# Substitutions in a minibinder against a fimbrial chaperone

The target was a fimbrial chaperone from Pseudomonadota.

Target sequence: MNSLMLSHILFRSSRIKTFLASLFAACSLQSHAATFTLENPTIIFNETDQRVAFNVKNDGESPMLLISKLEDLGEDKLSQRFLIAPPIARIDPGQSQQINFSLKKGAKLEHEYMLKASFEGVSQTGRGSLVMPVRQEIGFLVQAGAIPVSKTPWDNLKLSVKDKQLTLSNPSAHVIRLAPSVKLLPTNKMVALAHAYLMPGESRTVEIDDATDKIEIVPLSRYGLVLPAVTMPVQH

Starting binder sequence: MSLLERLERALRVAFGLENDDDDSDDAKFRRSIVKVMLDFAEDQIEKGEKSDDEIIAIIAYSASSVDDDIDQDEFKDEVDSLAN

Structure prediction before any mutation:
Amino acid sequence: MNSLMLSHILFRSSRIKTFLASLFAACSLQSHAATFTLENPTIIFNETDQRVAFNVKNDGESPMLLISKLEDLGEDKLSQRFLIAPPIARIDPGQSQQINFSLKKGAKLEHEYMLKASFEGVSQTGRGSLVMPVRQEIGFLVQAGAIPVSKTPWDNLKLSVKDKQLTLSNPSAHVIRLAPSVKLLPTNKMVALAHAYLMPGESRTVEIDDATDKIEIVPLSRYGLVLPAVTMPVQH
Amino acid sequence: MSLLERLERALRVAFGLENDDDDSDDAKFRRSIVKVMLDFAEDQIEKGEKSDDEIIAIIAYSASSVDDDIDQDEFKDEVDSLAN
């Protein structure tokens, strides 16, 4: 075994490049690409469900391949417990494909999880035209059977400021969905957050320029829909 | 022969791609199908969460879902025969 073979094996980074390129190309620049509609902007799966059906419609004029995946967003490997049927499907023009999600038996869930559902469409379009993959990614909210659903999970959010650092903490068993920015009051300065969610037990710290005693957040529903802004106190 | 190599050969047989001379739009689309399935299988292998037989079954099911003329049991037999 020589270093050339090892570097070739290690630089099978083409799989990483292919994955990353597909992710970025699908989301941003499409004029002849696959067009498809997802049934909902989030998939909600309760642990007590046998399966959840989710429909995808081919809005294009050509046959399309649809690749469906679940990916973990946190350290837990919950995606390994899900089955997707079918994970790769052909959808003819104007038709819909049902994608079924099932949770394999295992340890009872003790909190909610947010996963990422990824749908990539590859269509046979135009002779001489590039085949342009399109990727749509939505939330896949997993609800634990033992945890009652909350319609206001952001009520559990804890906010503190110390040394020009704002900390957002979620001590609850619920996923907290919110717009990925918060407004500091009374200055009205906006501060970006890395993600539009906070997992159970997650804390996130961002630097701020000004002291603040109150913060305005924009919560999202379980389906990811924008809700009325809420002003929350900050601890010091 | 690696699992990926066995899957590739079986998929090329299943989708009628044993002949490199065909450059029709249909053949191009069938080559794209094979590439998508191999990329999916490679991801599954790298995750290490499934056995070879489970990965073969998923690919067989996916191939049959794309083209109902493809028989899952015949596909699995082809992949298994290439292991020897």
């Amino acid at each position: 075994m020589n270093s050339l073979m090892l570097s070739h094996i290690l630089f099978r980074s083409s799989r990483i490049k292919t994955f990353l390129a597909s992710l970025f190309a699908a989301c941003s620049l499409q004029s002849h690409a696959a067009t498809f509609t997802l049934e909902n902007p989030t998939i909600i799966f309760n642990e007590t469900d046998q399966r959840v059906a989710f429909n995808v419609k081919n809005d294009g004029e050509s046959p399309m391949l649809l690749i469906s995946k679940l990916e973990d967003l946190g350290e837990d490997k919950l995606s390994q417990r899900f089955l997707i049927a079918p994970p790769i499907a052909r959808i003819d023009p104007g038709q819909s494909q049902q994608i079924n999600f099932s949770l394999k038996k295992g340890a009872k869930l003790e909190h909610e999880y947010m996963l990422k559902a990824s749908f990539e469409g590859v269509s046979q379009t135009g002779r001489g035209s590039l085949v342009m993959p399109v990727r749509q990614e939505i939330g896949f909210l997993v609800q634990a059977g033992a945890i009652p659903v909350s319609k206001t999970p952001w009520d559990n959010l804890k906010l503190s400021v110390k040394d020009k650092q704002l900390t957002l903490s979620n001590p609850s068993a619920h996923v907290i969905r919110l717009a990925p920015s918060v407004k500091l009051l009374p200055t009205n300065k906006m501060v970006a957050l890395a993600h539009a969610y906070l997992m159970p037990g997650e804390s996130r710290t961002v630097e701020i320029d000004d002291a603040t005693d109150k913060i305005e957040i924009v919560p999202l529903s379980r389906y990811g829909l924008v809700l009325p802004a809420v002003t929350m106190p900050v601890q010091h | 022969m690696s699992l990926l190599e066995r899957l590739e050969r079986a998929l090329r047989v299943a989708f009628g791609l044993e002949n490199d001379d065909d450059d029709s739009d249909d053949a191009k689309f069938r080559r794209s199908i094979v590439k998508v399935m191999l990329d999916f299988a490679e991801d599954q292998i790298e995750k290490g969460e499934k056995s070879d037989d489970e990965i073969i079954a998923i690919i067989a099911y996916s191939a049959s879902s794309v083209d109902d003329d493809i028989d899952q049991d015949e596909f699995k037999d082809e992949v298994d025969s290439l292991a020897n």

All structures and binding outcomes described here were computed, not measured.

## Step 1: F40→Y

Binder F40, in helix 2, packed against target I67, K69, P87 and I88. F40→Y scored level with the starting design and was not kept. Tyrosine reached the same residues, and its hydroxyl brought no evident benefit.

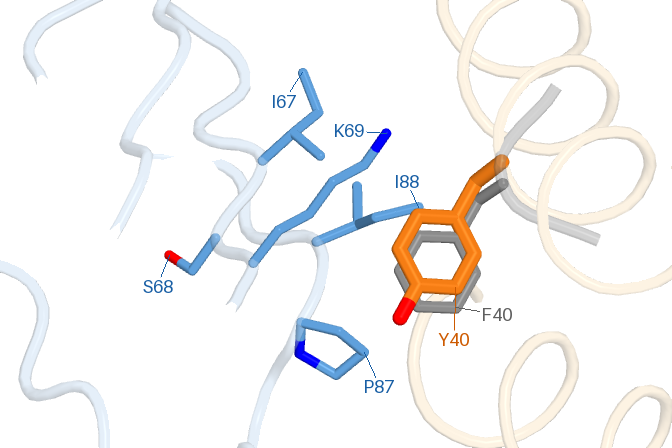
F40→Y is shown near target I67, K69, P87 and I88, with the old side chain gray, the new one orange and target residues blue. The close-ups each come from a single predicted structure, whose polar contacts are dashed; only those that persist from model to model count as bonds in the text.

## Step 2: D39→S

Binder D39, in helix 2, had no consistent target contact. Replacing it with serine left the score about the same, so aspartate stayed. Serine also made no lasting contact, suggesting that this charge mattered little.

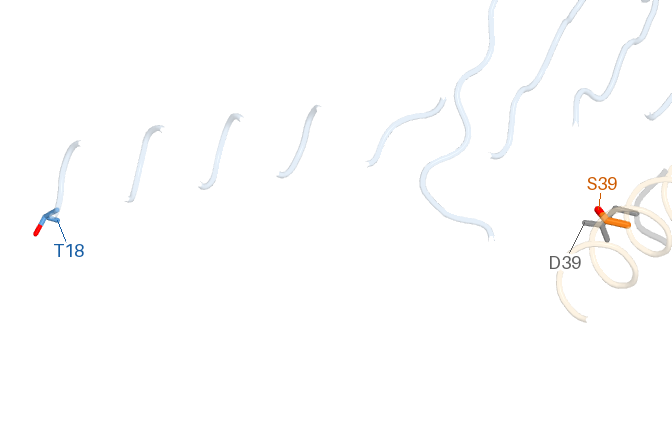
D39→S is shown with target T18.

## Step 3: S32→G

Binder S32, in helix 2, only grazed target L65. S32→G scored above the starting design and became the best design so far. Glycine just brushed target L130. Removing a polar hydroxyl beside these leucines may have helped, but the contacts did not establish a reason.

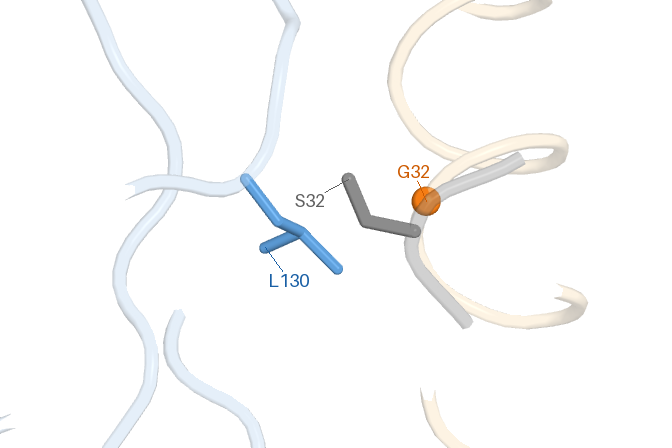
S32→G is shown with target L130.

## Step 4: F29→L

In helix 2, binder F29 lay against target P63, R90, Q124 and L130 and formed a backbone hydrogen bond with G128. The leucine variant scored below the best design so far and was dropped. It retained the hydrogen bond and the packing on Q124 and L130 but missed P63 and R90, possibly because leucine has a shorter reach.

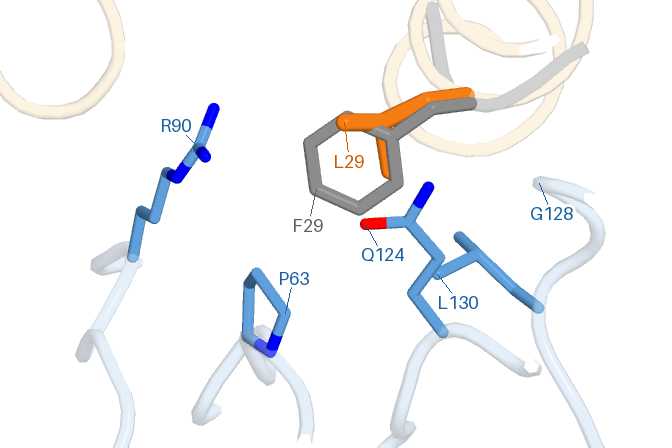
F29→L is shown with target P63, R90, Q124, G128 and L130.

## Step 5: F40→L

In the G32 design, binder F40 rested on target I67, K69 and I88. F40→L scored far below that design and was discarded. Leucine touched P87 and I88 but left I67 and K69, and the salt bridge from binder D43 to target K69 disappeared. A broad ring was probably needed to span this patch.

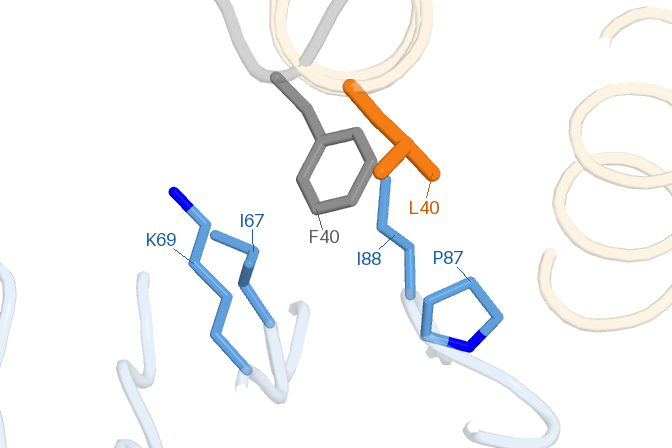
F40→L is shown with target I67, K69, P87 and I88.

## Step 6: I58→M

Binder I58, in helix 3, made marginal contact with target P87. With methionine, the design scored above the best design so far and replaced it, now carrying S32→G + I58→M.

M58 itself remained marginal. Elsewhere, binder V36 gained packing on target I88 and binder E54 formed a salt bridge with target K104, although binder K50 approached that same positive charge and binder Y61 left target P87. The benefit was probably indirect, with the flexible, unbranched methionine letting the helices settle differently.

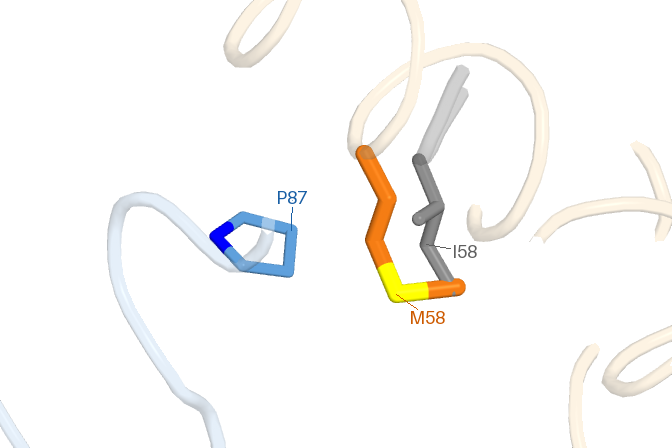
I58→M is shown with target P87.

## Step 7: S62→M

Binder S62, in helix 3, packed on target I88 and hydrogen-bonded to its backbone. S62→M scored far below the best design so far and was not retained. No reliable pose was predicted. Methionine lacks serine's hydroxyl and was probably too bulky for so close an approach.

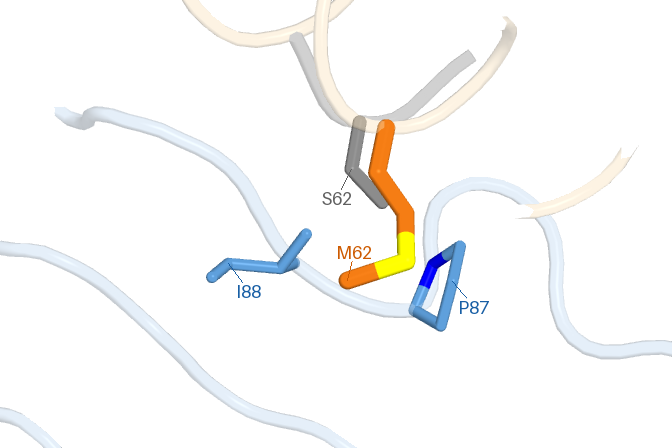
S62→M is shown with target P87 and I88.

## Step 8: F29→L

With M58 present, binder F29 touched target Q124 and L130 and kept its backbone bond to G128. This time leucine scored on a par with the best design so far, which remained unchanged. It preserved those contacts and added packing on G128. Unlike in step 4, the ring had no P63 or R90 contacts to lose, which may explain the difference.

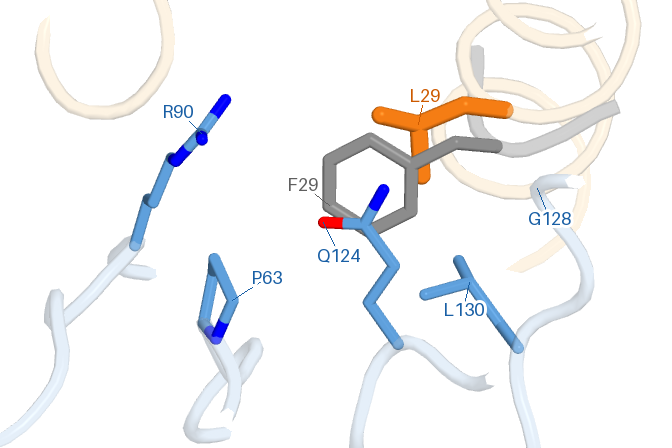
F29→L is shown in the M58 design with target P63, R90, Q124, G128 and L130.

## Step 9: S65→A

Binder S65, in helix 3, sat against target P86. The score hardly moved with S65→A, and serine was retained. Alanine made the same contact, so the hydroxyl appeared dispensable.

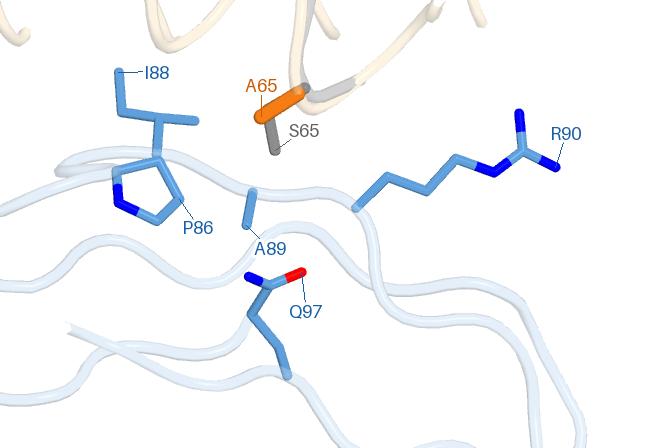
S65→A is shown with target P86, I88, A89, R90 and Q97.

## Step 10: F40→Y

In the best design so far, binder F40 covered target I67, K69, P87 and I88. Tyrosine scored below it and was set aside. The I67 contact was lost, as was the salt bridge between binder D43 and target K69. Given the neutral result in step 1, room for the hydroxyl seemed to depend on the rest of the binder.

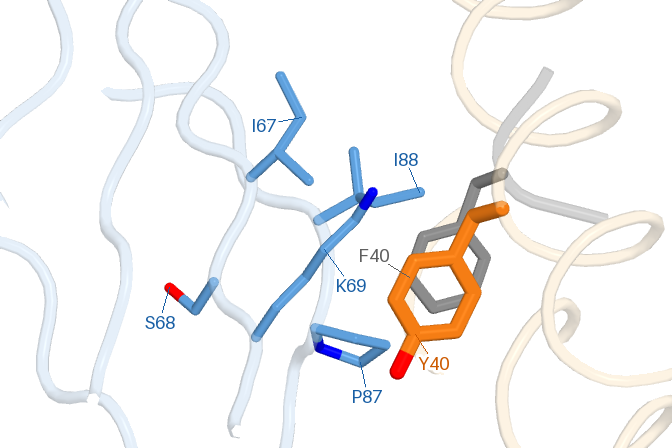
F40→Y is shown in the M58 design with target I67, K69, P87 and I88.

## Step 11: Y61→S

Binder Y61, in helix 3, packed against target A85 and P86. Y61→S scored about even with the best design so far and was not adopted. The pose shifted: serine touched only P86, while binder K50 moved away from target K104 and packed on L83. This rearrangement may have offset the missing ring.

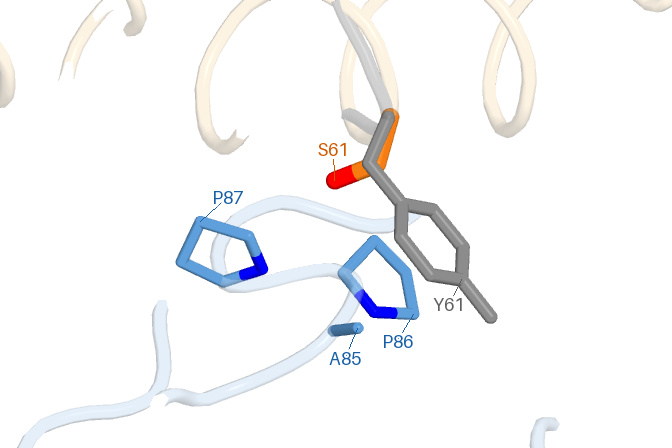
Y61→S is shown with target A85, P86 and P87, with the old binder overlaid on the new pose.

## Step 12: G32→M

Binder G32 lay at the edge of contact with target L130. Methionine scored neither above nor below it, so glycine stayed. M32 packed on target L65 and V122, while binder D25 lost its packing on target R127. The site evidently had room for a larger nonpolar side chain, without net gain.

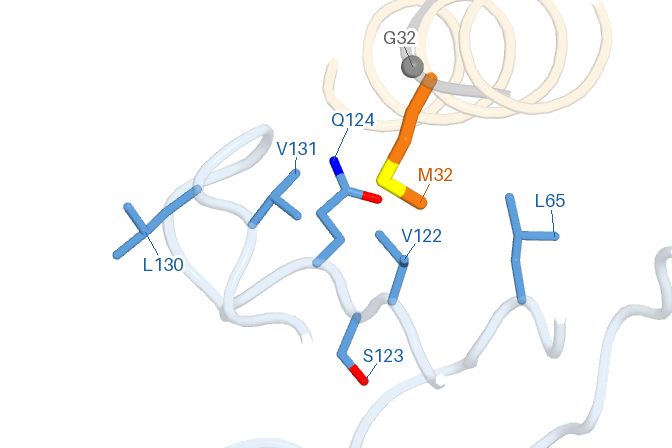
G32→M is shown with target L65, V122, Q124 and L130.

## Step 13: V66→E

Binder V66, in helix 3, leaned on target R90. The V66→E variant scored far below the best design so far and was dropped. Glutamate still packed on R90 and hydrogen-bonded to its backbone but formed no salt bridge, and binder S65 lost contact with target P86. Partly burying an unpaired charge may have been costly.

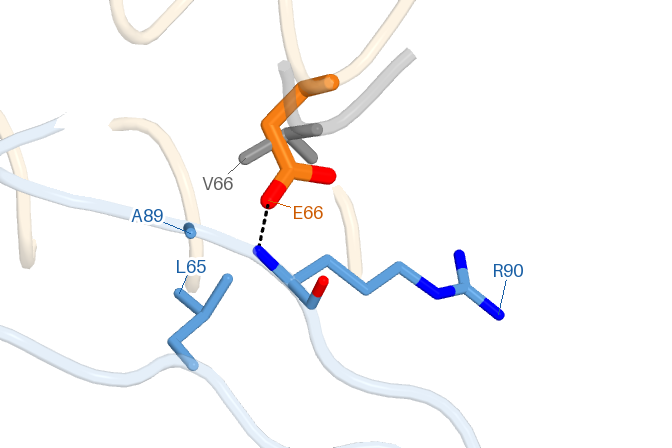
V66→E is shown with target L65, A89 and R90.

## Step 14: K28→D

Binder K28, in helix 2, skimmed target R127, G128 and S129. Reversing its charge with K28→D gave a similar score, and lysine was kept. Aspartate only brushed G128 and did not pair with R127, consistent with a peripheral position.

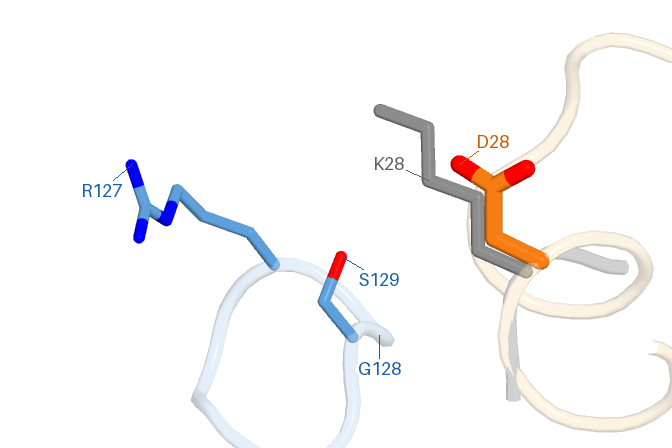
K28→D is shown with target R127, G128 and S129.

## Step 15: E49→K

Binder E49, in the loop between helices 2 and 3, touched target Q80. E49→K scored much like the best design so far and was not carried forward. Lysine kept that contact and formed a salt bridge with target D72. Binder K47 paired with target E71 but also neared the positive K69. Such exposed charge pairs probably contributed little overall.

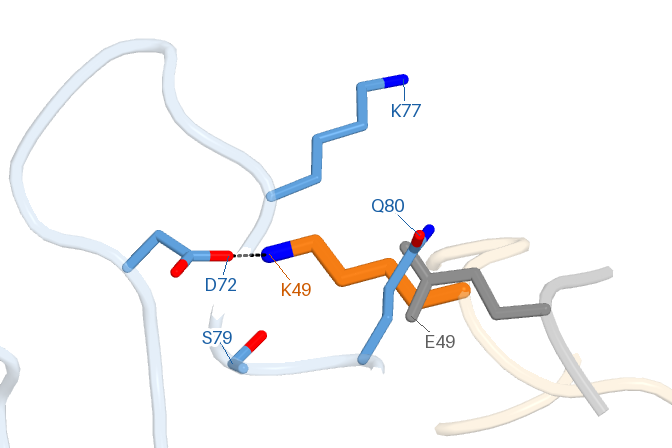
E49→K is shown with target D72, K77, S79 and Q80.

## Step 16: F40→L

Binder F40 still spanned target I67, K69, P87 and I88. Leucine scored far below the best design so far and was discarded. As in step 5, it missed I67 and K69, and here binder S62 also lost its hydrogen bond to the target I88 backbone. The repeated result supported a need for the ring's size and flatness.

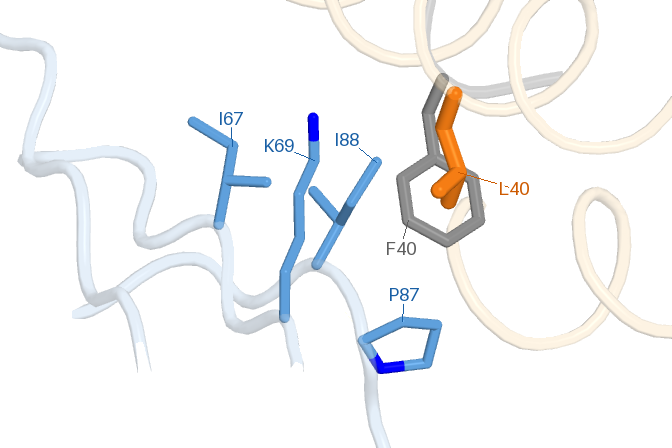
F40→L is shown in the M58 design with target I67, K69, P87 and I88.

## Final design: S32→G + I58→M

The best design overall came from step 6. It scored far above the start, and its interface was predicted with confidence.

Final binder sequence: MSLLERLERALRVAFGLENDDDDSDDAKFRRGIVKVMLDFAEDQIEKGEKSDDEIIAMIAYSASSVDDDIDQDEFKDEVDSLAN

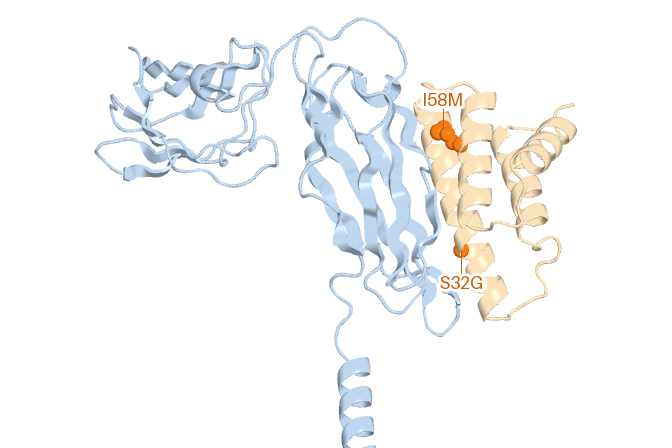
The final complex is shown with the target pale blue, the binder pale orange and the positions of S32→G + I58→M as orange spheres.

## What the target wants from a binder

The predictions favored a nonpolar helix 2 face, with binder I33, V36, M37 and F40 covering target L65, I67, P87 and I88. Position 40 did best with phenylalanine, beside a salt bridge from binder D43 to target K69. Binder F29 was the safer choice against target Q124 and L130, though leucine could match it.

On helix 3, the predictions favored a small hydrogen-bonding serine at 62 against target I88 and a compact nonpolar valine at 66 against target R90. Methionine at 58 and glycine at 32 improved predicted binding with little direct contact, and methionine served equally at 32. Binder positions 28, 39, 49, 61 and 65 tolerated the substitutions tried.

The changes to avoid for predicted affinity were leucine at 40, a bulky methionine at 62 and a charged glutamate at 66, with tyrosine at 40 a lesser risk.